# A nanobody at the surface of the ferric uptake regulation protein

The nanobody covered a largely helical surface of its target, the ferric uptake regulation protein, together with an adjoining loop. Arginines lay beside a tyrosine and several aliphatic side chains, offering both positive charge and nonpolar surface. All structures and binding effects described here were computed, and confirming them would take experiments.

Target sequence: MVAAGEAMESRIGRMCIERGLKMTGQRRVIARVLSEAEDHPDVEELYRRAAALDSRISVATVYRTVRLLEEKGILERRDFGGGRARYEATEDGDHYHLIDVDTGKVVEFEDAEHTALMRRIADRLGFELVSHRMELFARRKPATPVASDGAAAQRAAASKDESRR

Starting nanobody: EVQLVESGGGLVQPGGSLTLSCAASGFTVGFDDMAWYRQAPGKKRELVAGIDPFGSTKYMDSVKGRFTISRDNAKNSVYLQMNSLRAEDTAVYYCATKSDDAYGTKIVWGQGTLVTVSS

Folding the sequences together gives this model.
């Protein structure tokens, strides 16, 4: 039954427990909102979502919680443009970001070919790559039907295929 | 780290005015509850004025209409305008906010600034 209880704690909630944080009901709600986010919300958006779940949660509580989680290395504060700090869980893998410069939305993706290239560059310079980051700033293309993307699918498959040399 | 630095205290005559300032660092003033407290010699520290993130203010009864708390988010600062000062307003004034750690919430105080109301 202990294992079932731990499985019900959100991903960010488990990170908090691992770092020794006392998990109040309000901290659990905020951790849940952060865990379920598929975007990179700022404090005001986090507050809106958290208050929808527990109306007693104040914007000050959300702000102080996010600040604590950033201090503990559980969250990273990012400025993707647009003038407001955004928050995401500290990464355990090679996730990249594409920022839509018109809307401020962030798309997460991975690219094994880019990762391999970054490793090769570090090797040529005589260094072991420990970590790297990439951010793309782009605009959405107009919505049009496109012909079969055999070439594009092939390029995407090649970028995902680590066995390709 | 959360830090608060008060300034603007001094000697003032009864009926006079004084503006206290609180410069904050390590957090964004506009997202938090901010307050002024005061402590006269031999007395308990008492809440004077507070302001929340939405700009809603609260005052102790004895200062209503005389004191005004305000906030400047661009300067990350909080102010206390004190008008019609009285001898009983003599105290050390403290800026305060809340800070969270792994175990809970604590109040963070500045160093204080002395206000003396005397002839």
């Amino acid at each position: 039954m202990v294992a079932a209880g731990e499985a019900m704690e959100s991903r960010i909630g488990r990170m908090c427990i691992e770092r020794g944080l006392k998990m109040t009901g309000q901290r659990r709600v905020i951790a849940r909102v952060l865990s379920e986010a598929e975007d990179h919300p700022d404090v005001e958006e986090l507050y809106r979502r958290a208050a929808a779940l527990d109306s007693r949660i104040s914007v000050a509580t959300v702000y102080r919680t996010v600040r604590l989680l950033e201090e503990k290395g559980i969250l990273e504060r990012r400025d993707f443009g647009g003038g407001r700090a955004r928050y995401e869980a500290t990464e355990d893998g090679d996730h990249y970001h594409l920022i839509d410069v018109d809307t401020g939305k962030v798309v997460e993706f991975e690219d094994a070919e880019h990762t391999a290239l970054m490793r090769r560059i570090a090797d040529r310079l005589g260094f072991e790559l420990v970590s790297h980051r990439m951010e793309l700033f782009a605009r959405r293309k107009p919505a049009t039907p496109v012909a079969s993307d055999g070439a594009a699918a092939q390029r995407a498959a090649a970028s995902k295929d680590e066995s390709r040399r | 780290e959360v830090q608060l630095v008060e300034s603007g205290g001094g000697l003032v005559q009864p009926g006079g005015s004084l503006t206290l300032s609180c410069a904050a660092s390590g957090f964004t003033v506009g997202f938090d509850d901010m307050a002024w407290y005061r402590q006269a010699p031999g007395k308990k520290r008492e809440l004077v004025a507070g302001i929340d993130p939405f700009g809603s203010t609260k005052y102790m009864d004895s200062v209503k209409g005389r004191f005004t708390i305000s906030r400047d988010n661009a300067k990350n600062s909080v102010y206390l305008q004190m008008n019609s000062l009285r001898a009983e307003d003599t105290a050390v004034y403290y800026c305060a906010t809340k800070s969270d750690d792994a175990y809970g919430t604590k109040i963070v105080w500045g160093q204080g600034t002395l206000v003396t109301v005397s002839s």

Residues are numbered sequentially along each chain, not by an antibody scheme. At the start, the binder's CDR1 loop lay against target V43, Y63, R64 and R67, while CDR2 rested on target V59. CDR3 reached from target R64 to L21, K22 and R27. Each trial introduced mutations into the incumbent, the best design up to that point, and was compared with it.

## CDR1 and the rim of the site

In trial 1, predicted affinity following T28E/F31Y turned out higher. Binder T28 had hydrogen-bonded to target Y63 through both backbone and side chain. Glutamate kept the backbone bond and exchanged the other for a salt bridge with target R77. At binder position 31, tyrosine lay against target V43 and Y63 as phenylalanine had. The new charge pair may have helped, but neither mutation was tested alone. Both were carried forward.

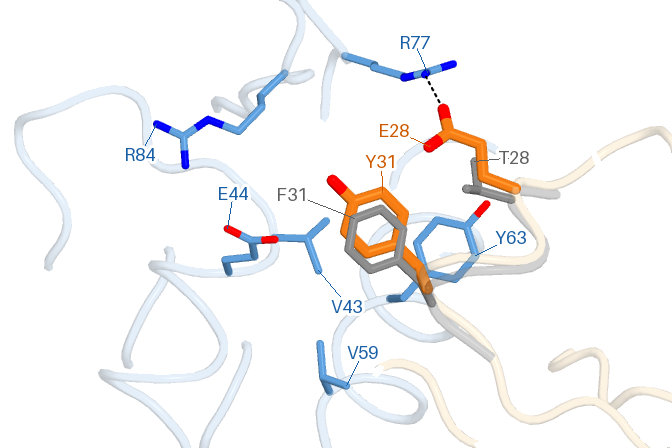
T28E/F31Y near target V43, Y63 and R77, with old side chains in gray, new ones in orange and target residues in blue. Throughout, dashed lines are the polar contacts of just the one model drawn; the description keeps to bonds found in a majority of the models.

The F27L/G104S variant of trial 2, set against the incumbent, was predicted to be a weaker binder. Binder F27 had rested against target Y63 and R67, whereas leucine only grazed them. Binder position 104 remained at the fringe of target R27. A flat aromatic ring suits both tyrosine and arginine as a neighbor, so its loss was the likelier cause, although the serine could have contributed.

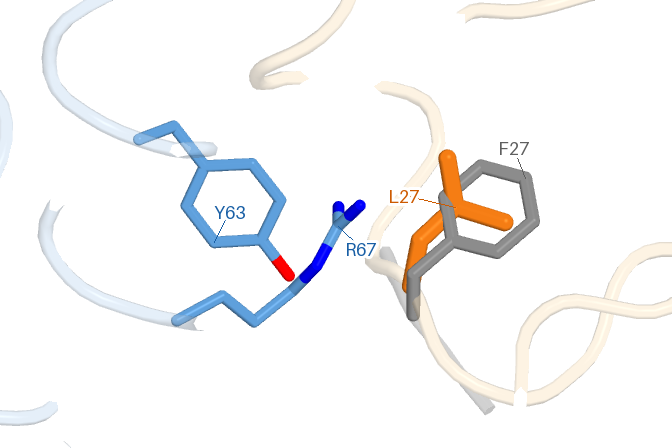
Binder mutation F27L beside target Y63 and R67.

In trial 3, the F54T/G104H variant showed far poorer predicted binding. Binder F54 had covered target Y47 and V59, and G104 had brushed target R27, but the variant could not be placed reliably on the target. Threonine offers less nonpolar surface, and histidine adds bulk where there had been no side chain. Either change might have disturbed the fit.

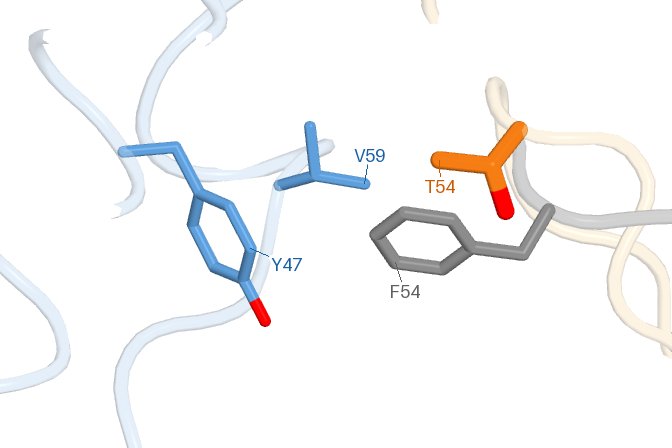
Binder mutation F54T beside target Y47 and V59.

With F27D/A102L in trial 4, computed binding deteriorated sharply relative to the incumbent, and no dependable bound arrangement emerged. Aspartate removed the ring that had lain against target Y63 and R67. Binder A102 had used its backbone to hydrogen-bond with target R27 and the backbone of target K22. So close an approach may have left little room for leucine, though the two effects could not be separated.

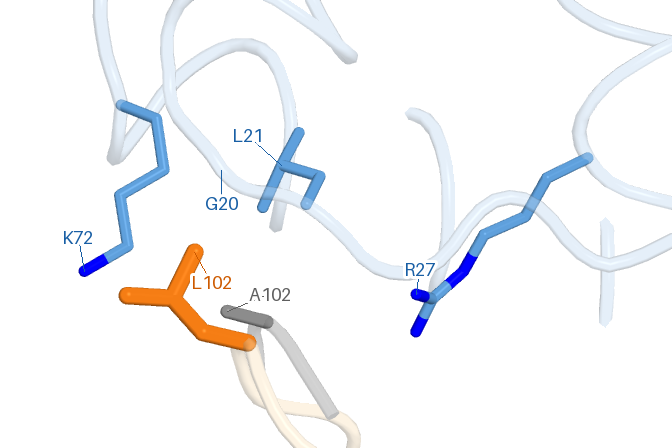
Binder mutation A102L among target G20, L21, R27 and K72.

## Around target R64

When trial 5 introduced K98D, predicted binding suffered badly. Binder K98 had lain against target R64 despite their like charges, so an acid might have seemed a natural partner, yet the variant's placement was uncertain. Binder D32 and D100 already paired with that arginine. In this setting, another carboxylate may have concentrated too much negative charge in one place.

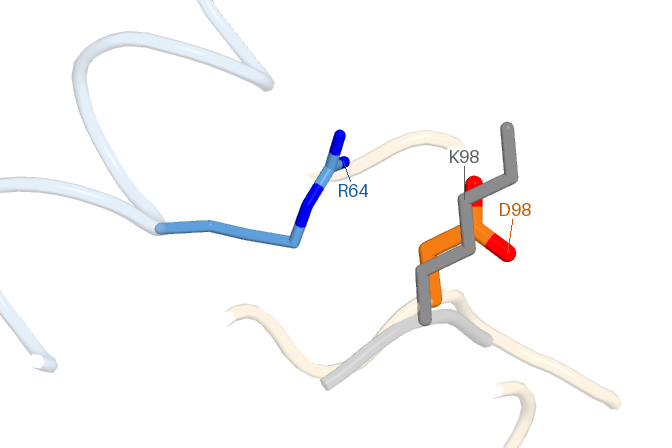
K98D near target R64, with the variant laid onto the earlier design's pose.

In trial 6, the prediction for D32W placed it far below the incumbent. Binder D32 had fitted against target Y63 and R64 and formed a salt bridge with the latter. No trustworthy complex was obtained with tryptophan. The mutation removed a charge, but it also brought in the largest side chain, which plausibly could not fit between CDR1 and the target helix.

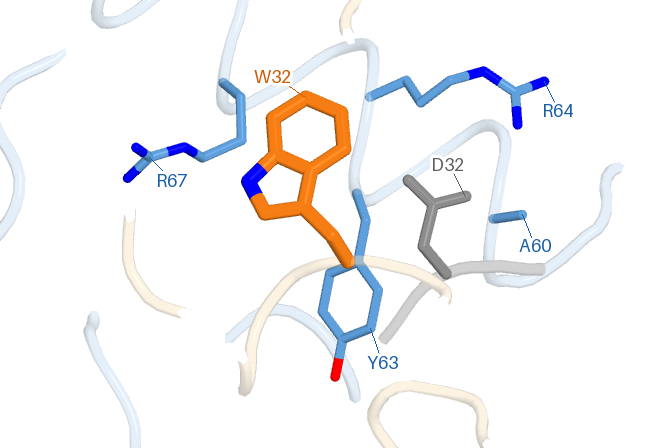
Binder mutation D32W among target A60, Y63, R64 and R67.

Modelled affinity following S99V/D100Y, in trial 7, turned out much lower. Binder S99 had only skimmed target R64 and R67, whereas D100 had pressed against R64 and made a salt bridge to it. The variant's contacts could not be assigned. Replacing that acid with a bulky neutral ring was a reasonable explanation, but valine might also have altered the shape of CDR3.

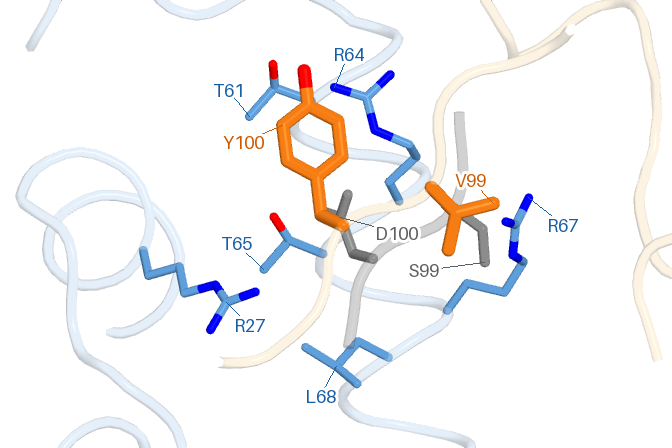
S99V/D100Y near target R64, R67 and L68, with the variant laid onto the earlier design's pose.

## The patch around target Y63

Set against the incumbent, the Y31V/Y103H variant of trial 8 was expected to bind more weakly. Valine still met target Y63 but no longer reached V43. Nearby, binder F27 lost its packing against target Y63 and R67, and binder E28 lost its backbone hydrogen bond to Y63. Binder position 103 made only glancing contacts before and after. The pattern suggested that the ring at position 31 helped seat much of CDR1, though the histidine's share was unknown.

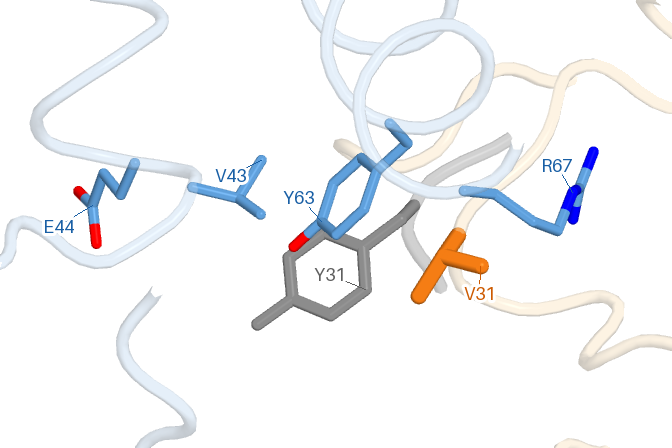
Binder mutation Y31V near target V43, E44, Y63 and R67.

The D32E variant of trial 9 showed essentially unchanged binding in the prediction. Glutamate preserved the packing against target Y63 and R64 and the salt bridge with R64. Binder F27 lost its contact with target Y63, while the charge of binder K98 no longer sat close to R64. The longer acid was apparently accommodated without net benefit, and the incumbent kept D32.

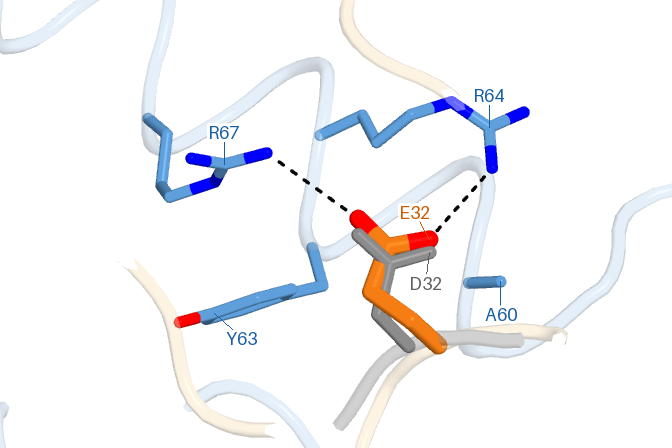
Binder mutation D32E among target A60, Y63, R64 and R67.

For Y31M/A102I in trial 10, predicted binding deteriorated greatly, leaving no credible model of the complex. A flexible chain replaced the ring that had contacted target V43 and Y63. Isoleucine, meanwhile, put a branched side chain next to the backbone that had bonded to target K22 and R27. Looser CDR1 packing, crowding at CDR3, or both could have been responsible.

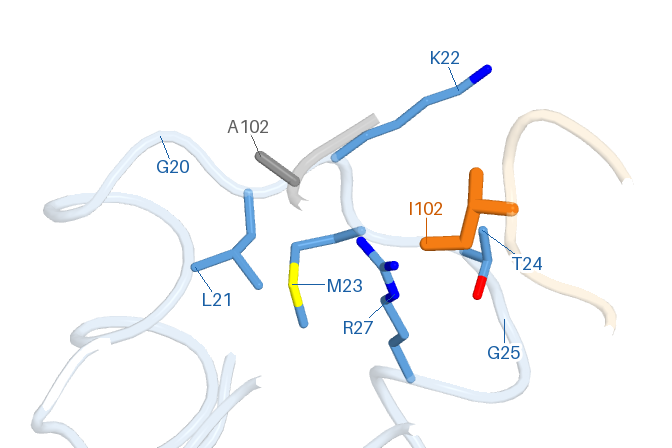
A102I near target L21, K22 and R27, with the variant laid onto the earlier design's pose.

In the case of Y31G, trial 11, computed binding suffered severely. Glycine removed the whole side chain that had spanned target V43 and Y63, and the binder's position became uncertain. This single mutation showed that position 31 mattered in its own right, probably through nonpolar packing, although glycine may also have made the loop more flexible.

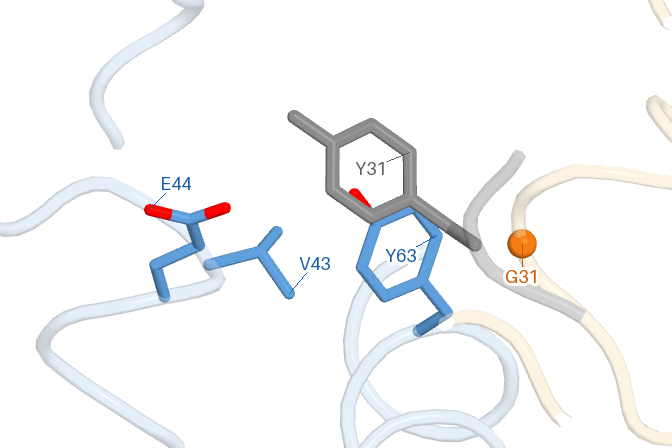
Binder mutation Y31G near target V43, E44 and Y63.

In trial 12, modelling placed D32A above the incumbent. Alanine gave up the salt bridge with target R64 and the packing against Y63 and R64, and only brushed target A60. Gains appeared elsewhere: the backbone of binder G26 hydrogen-bonded to target R67, binder P53 met target A60, and binder D100 met target L68. The like-charge approach between binder K98 and target R64 also disappeared.

A small neutral residue seemed to let all three loops settle more favorably. Burying a charge carries a cost in lost hydration, which a salt bridge does not always repay. D32A joined T28E/F31Y in the incumbent.

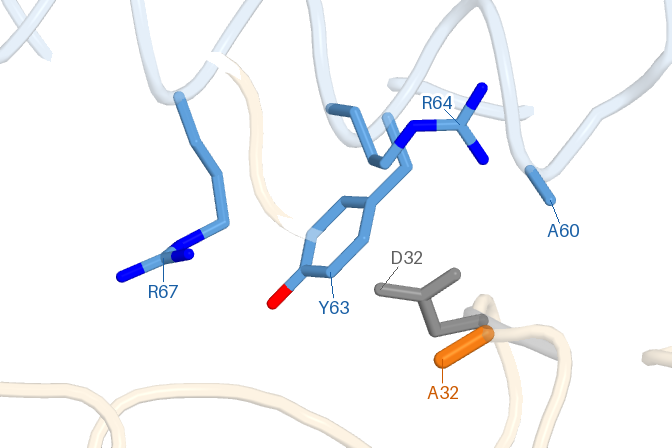
Binder mutation D32A among target A60, Y63, R64 and R67.

## CDR2 and the tip of CDR3

Predicted affinity after P53R/Y103Q turned out lower in trial 13. Binder P53 had rested on target V59 and A60. Arginine kept the V59 contact and added a salt bridge with target E44, but it lost A60, and binder F54 came away from target Y47. Glutamine at binder position 103, like tyrosine, only grazed target G20, K22 and R27. Proline's compact, rigid shape may have been worth more than the new charge pair, though P53R was not tested alone.

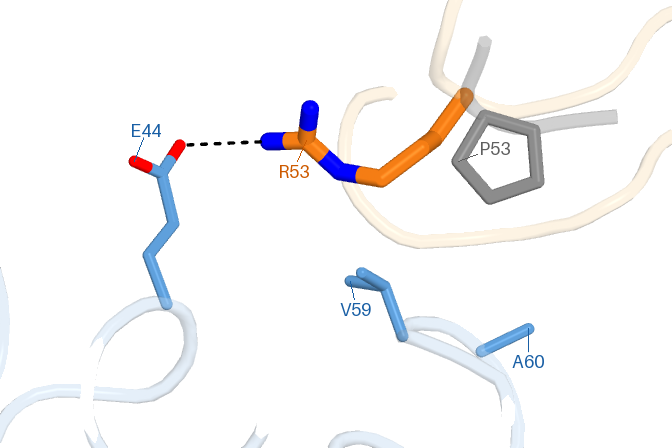
Binder mutation P53R near target E44, V59 and A60.

The F54L/Y103Q variant of trial 14, compared with the incumbent, was predicted to be a stronger binder. Leucine made only light contact with target V59, where phenylalanine had covered both Y47 and V59. This time binder Q103 hydrogen-bonded to the backbone of target G20, a role well suited to an amide side chain. That bond may have helped, but the same glutamine had not formed it in trial 13, so the gain belonged to the pair. Both mutations were carried forward.

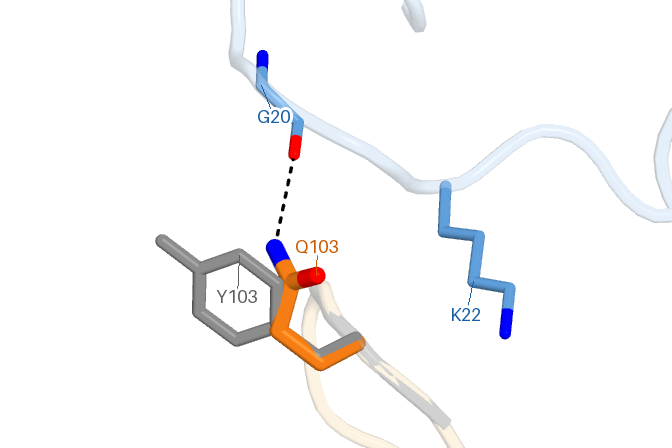
Binder mutation Y103Q beside target G20 and K22.

## Backbone contacts and their neighbors

With E28I/K98D in trial 15, predicted binding persisted about unchanged, and the incumbent stayed. Binder E28 by then showed no salt bridge with target R77. Isoleucine retained the backbone hydrogen bond to target Y63 and added packing against that residue, while binder D98 lay against target R64 as lysine had.

The contrast with trial 5 suggested that the effect of K98D depended on its surroundings. The removal of binder D32 may have made another acid tolerable, or the isoleucine may have offset a penalty.

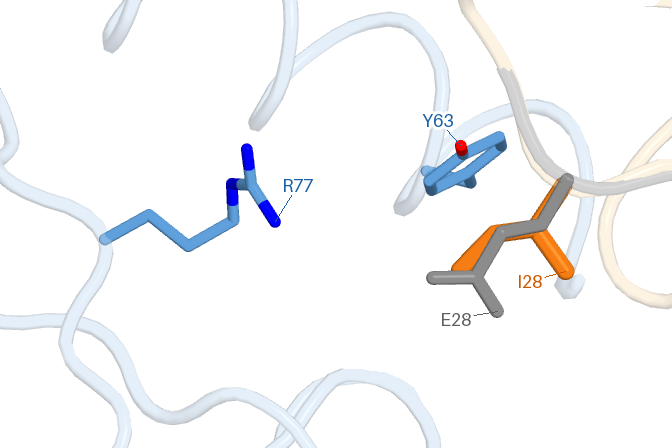
Binder mutation E28I beside target Y63 and R77.

As for A102Y/T105G in trial 16, modelled binding suffered heavily, and the variant had no reliable placement. Binder A102 had nestled against target L21 while its backbone bonded to K22 and R27. Binder T105 had scarcely reached target R64. As in trials 4 and 10, a larger residue at position 102 may have forced the backbones apart, though glycine could also have loosened CDR3.

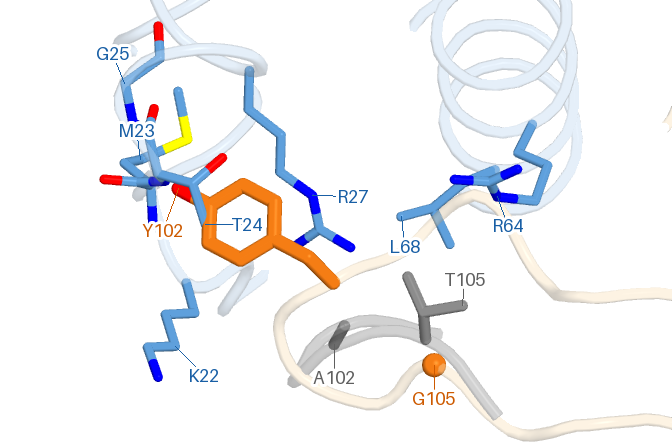
A102Y/T105G near target K22, R27 and R64, with the variant laid onto the earlier design's pose.

## The interface as a whole

The best design was that of trial 14, carrying T28E/F31Y/D32A/F54L/Y103Q. Its predicted binding was far better than that of the starting nanobody, and its interface was modelled with confidence.

Final nanobody: EVQLVESGGGLVQPGGSLTLSCAASGFEVGYADMAWYRQAPGKKRELVAGIDPLGSTKYMDSVKGRFTISRDNAKNSVYLQMNSLRAEDTAVYYCATKSDDAQGTKIVWGQGTLVTVSS

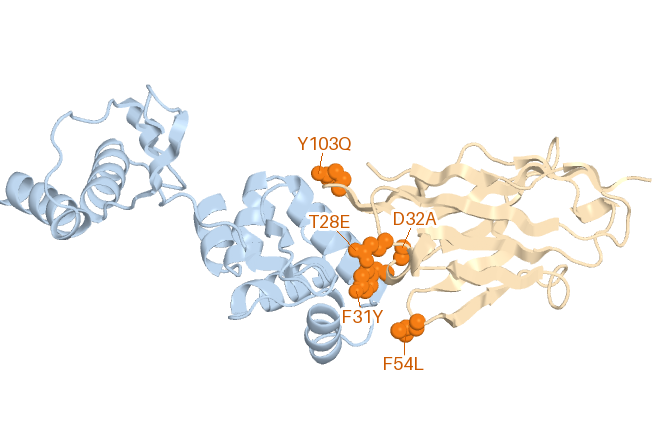
The final complex, with the target in pale blue, the binder in pale orange and side chains that differ from the start as orange spheres.

The predictions favored aromatic rings at binder positions 27 and 31, flanking target Y63 and reaching R67 and V43 respectively. Binder position 28 bonded through its backbone and accepted varied side chains. At position 32, alanine was preferred to either acid, and tryptophan was strongly disfavored. In CDR2, proline at 53 suited target V59 and A60, while leucine at 54 did well together with a glutamine at 103 that reached the backbone of target G20.

In CDR3, the favored designs kept an acid at position 100 against target R64 and a small alanine at 102, whose backbone bonded to target K22 and R27. Every variant with added bulk at either position was predicted to bind far worse, although each also carried a second mutation. The predictions likewise argued against stripping the side chain from binder position 31, or adding an acid at 98 while 32 and 100 were both acidic. Overall, they favored a close fit of the loops over additional salt bridges.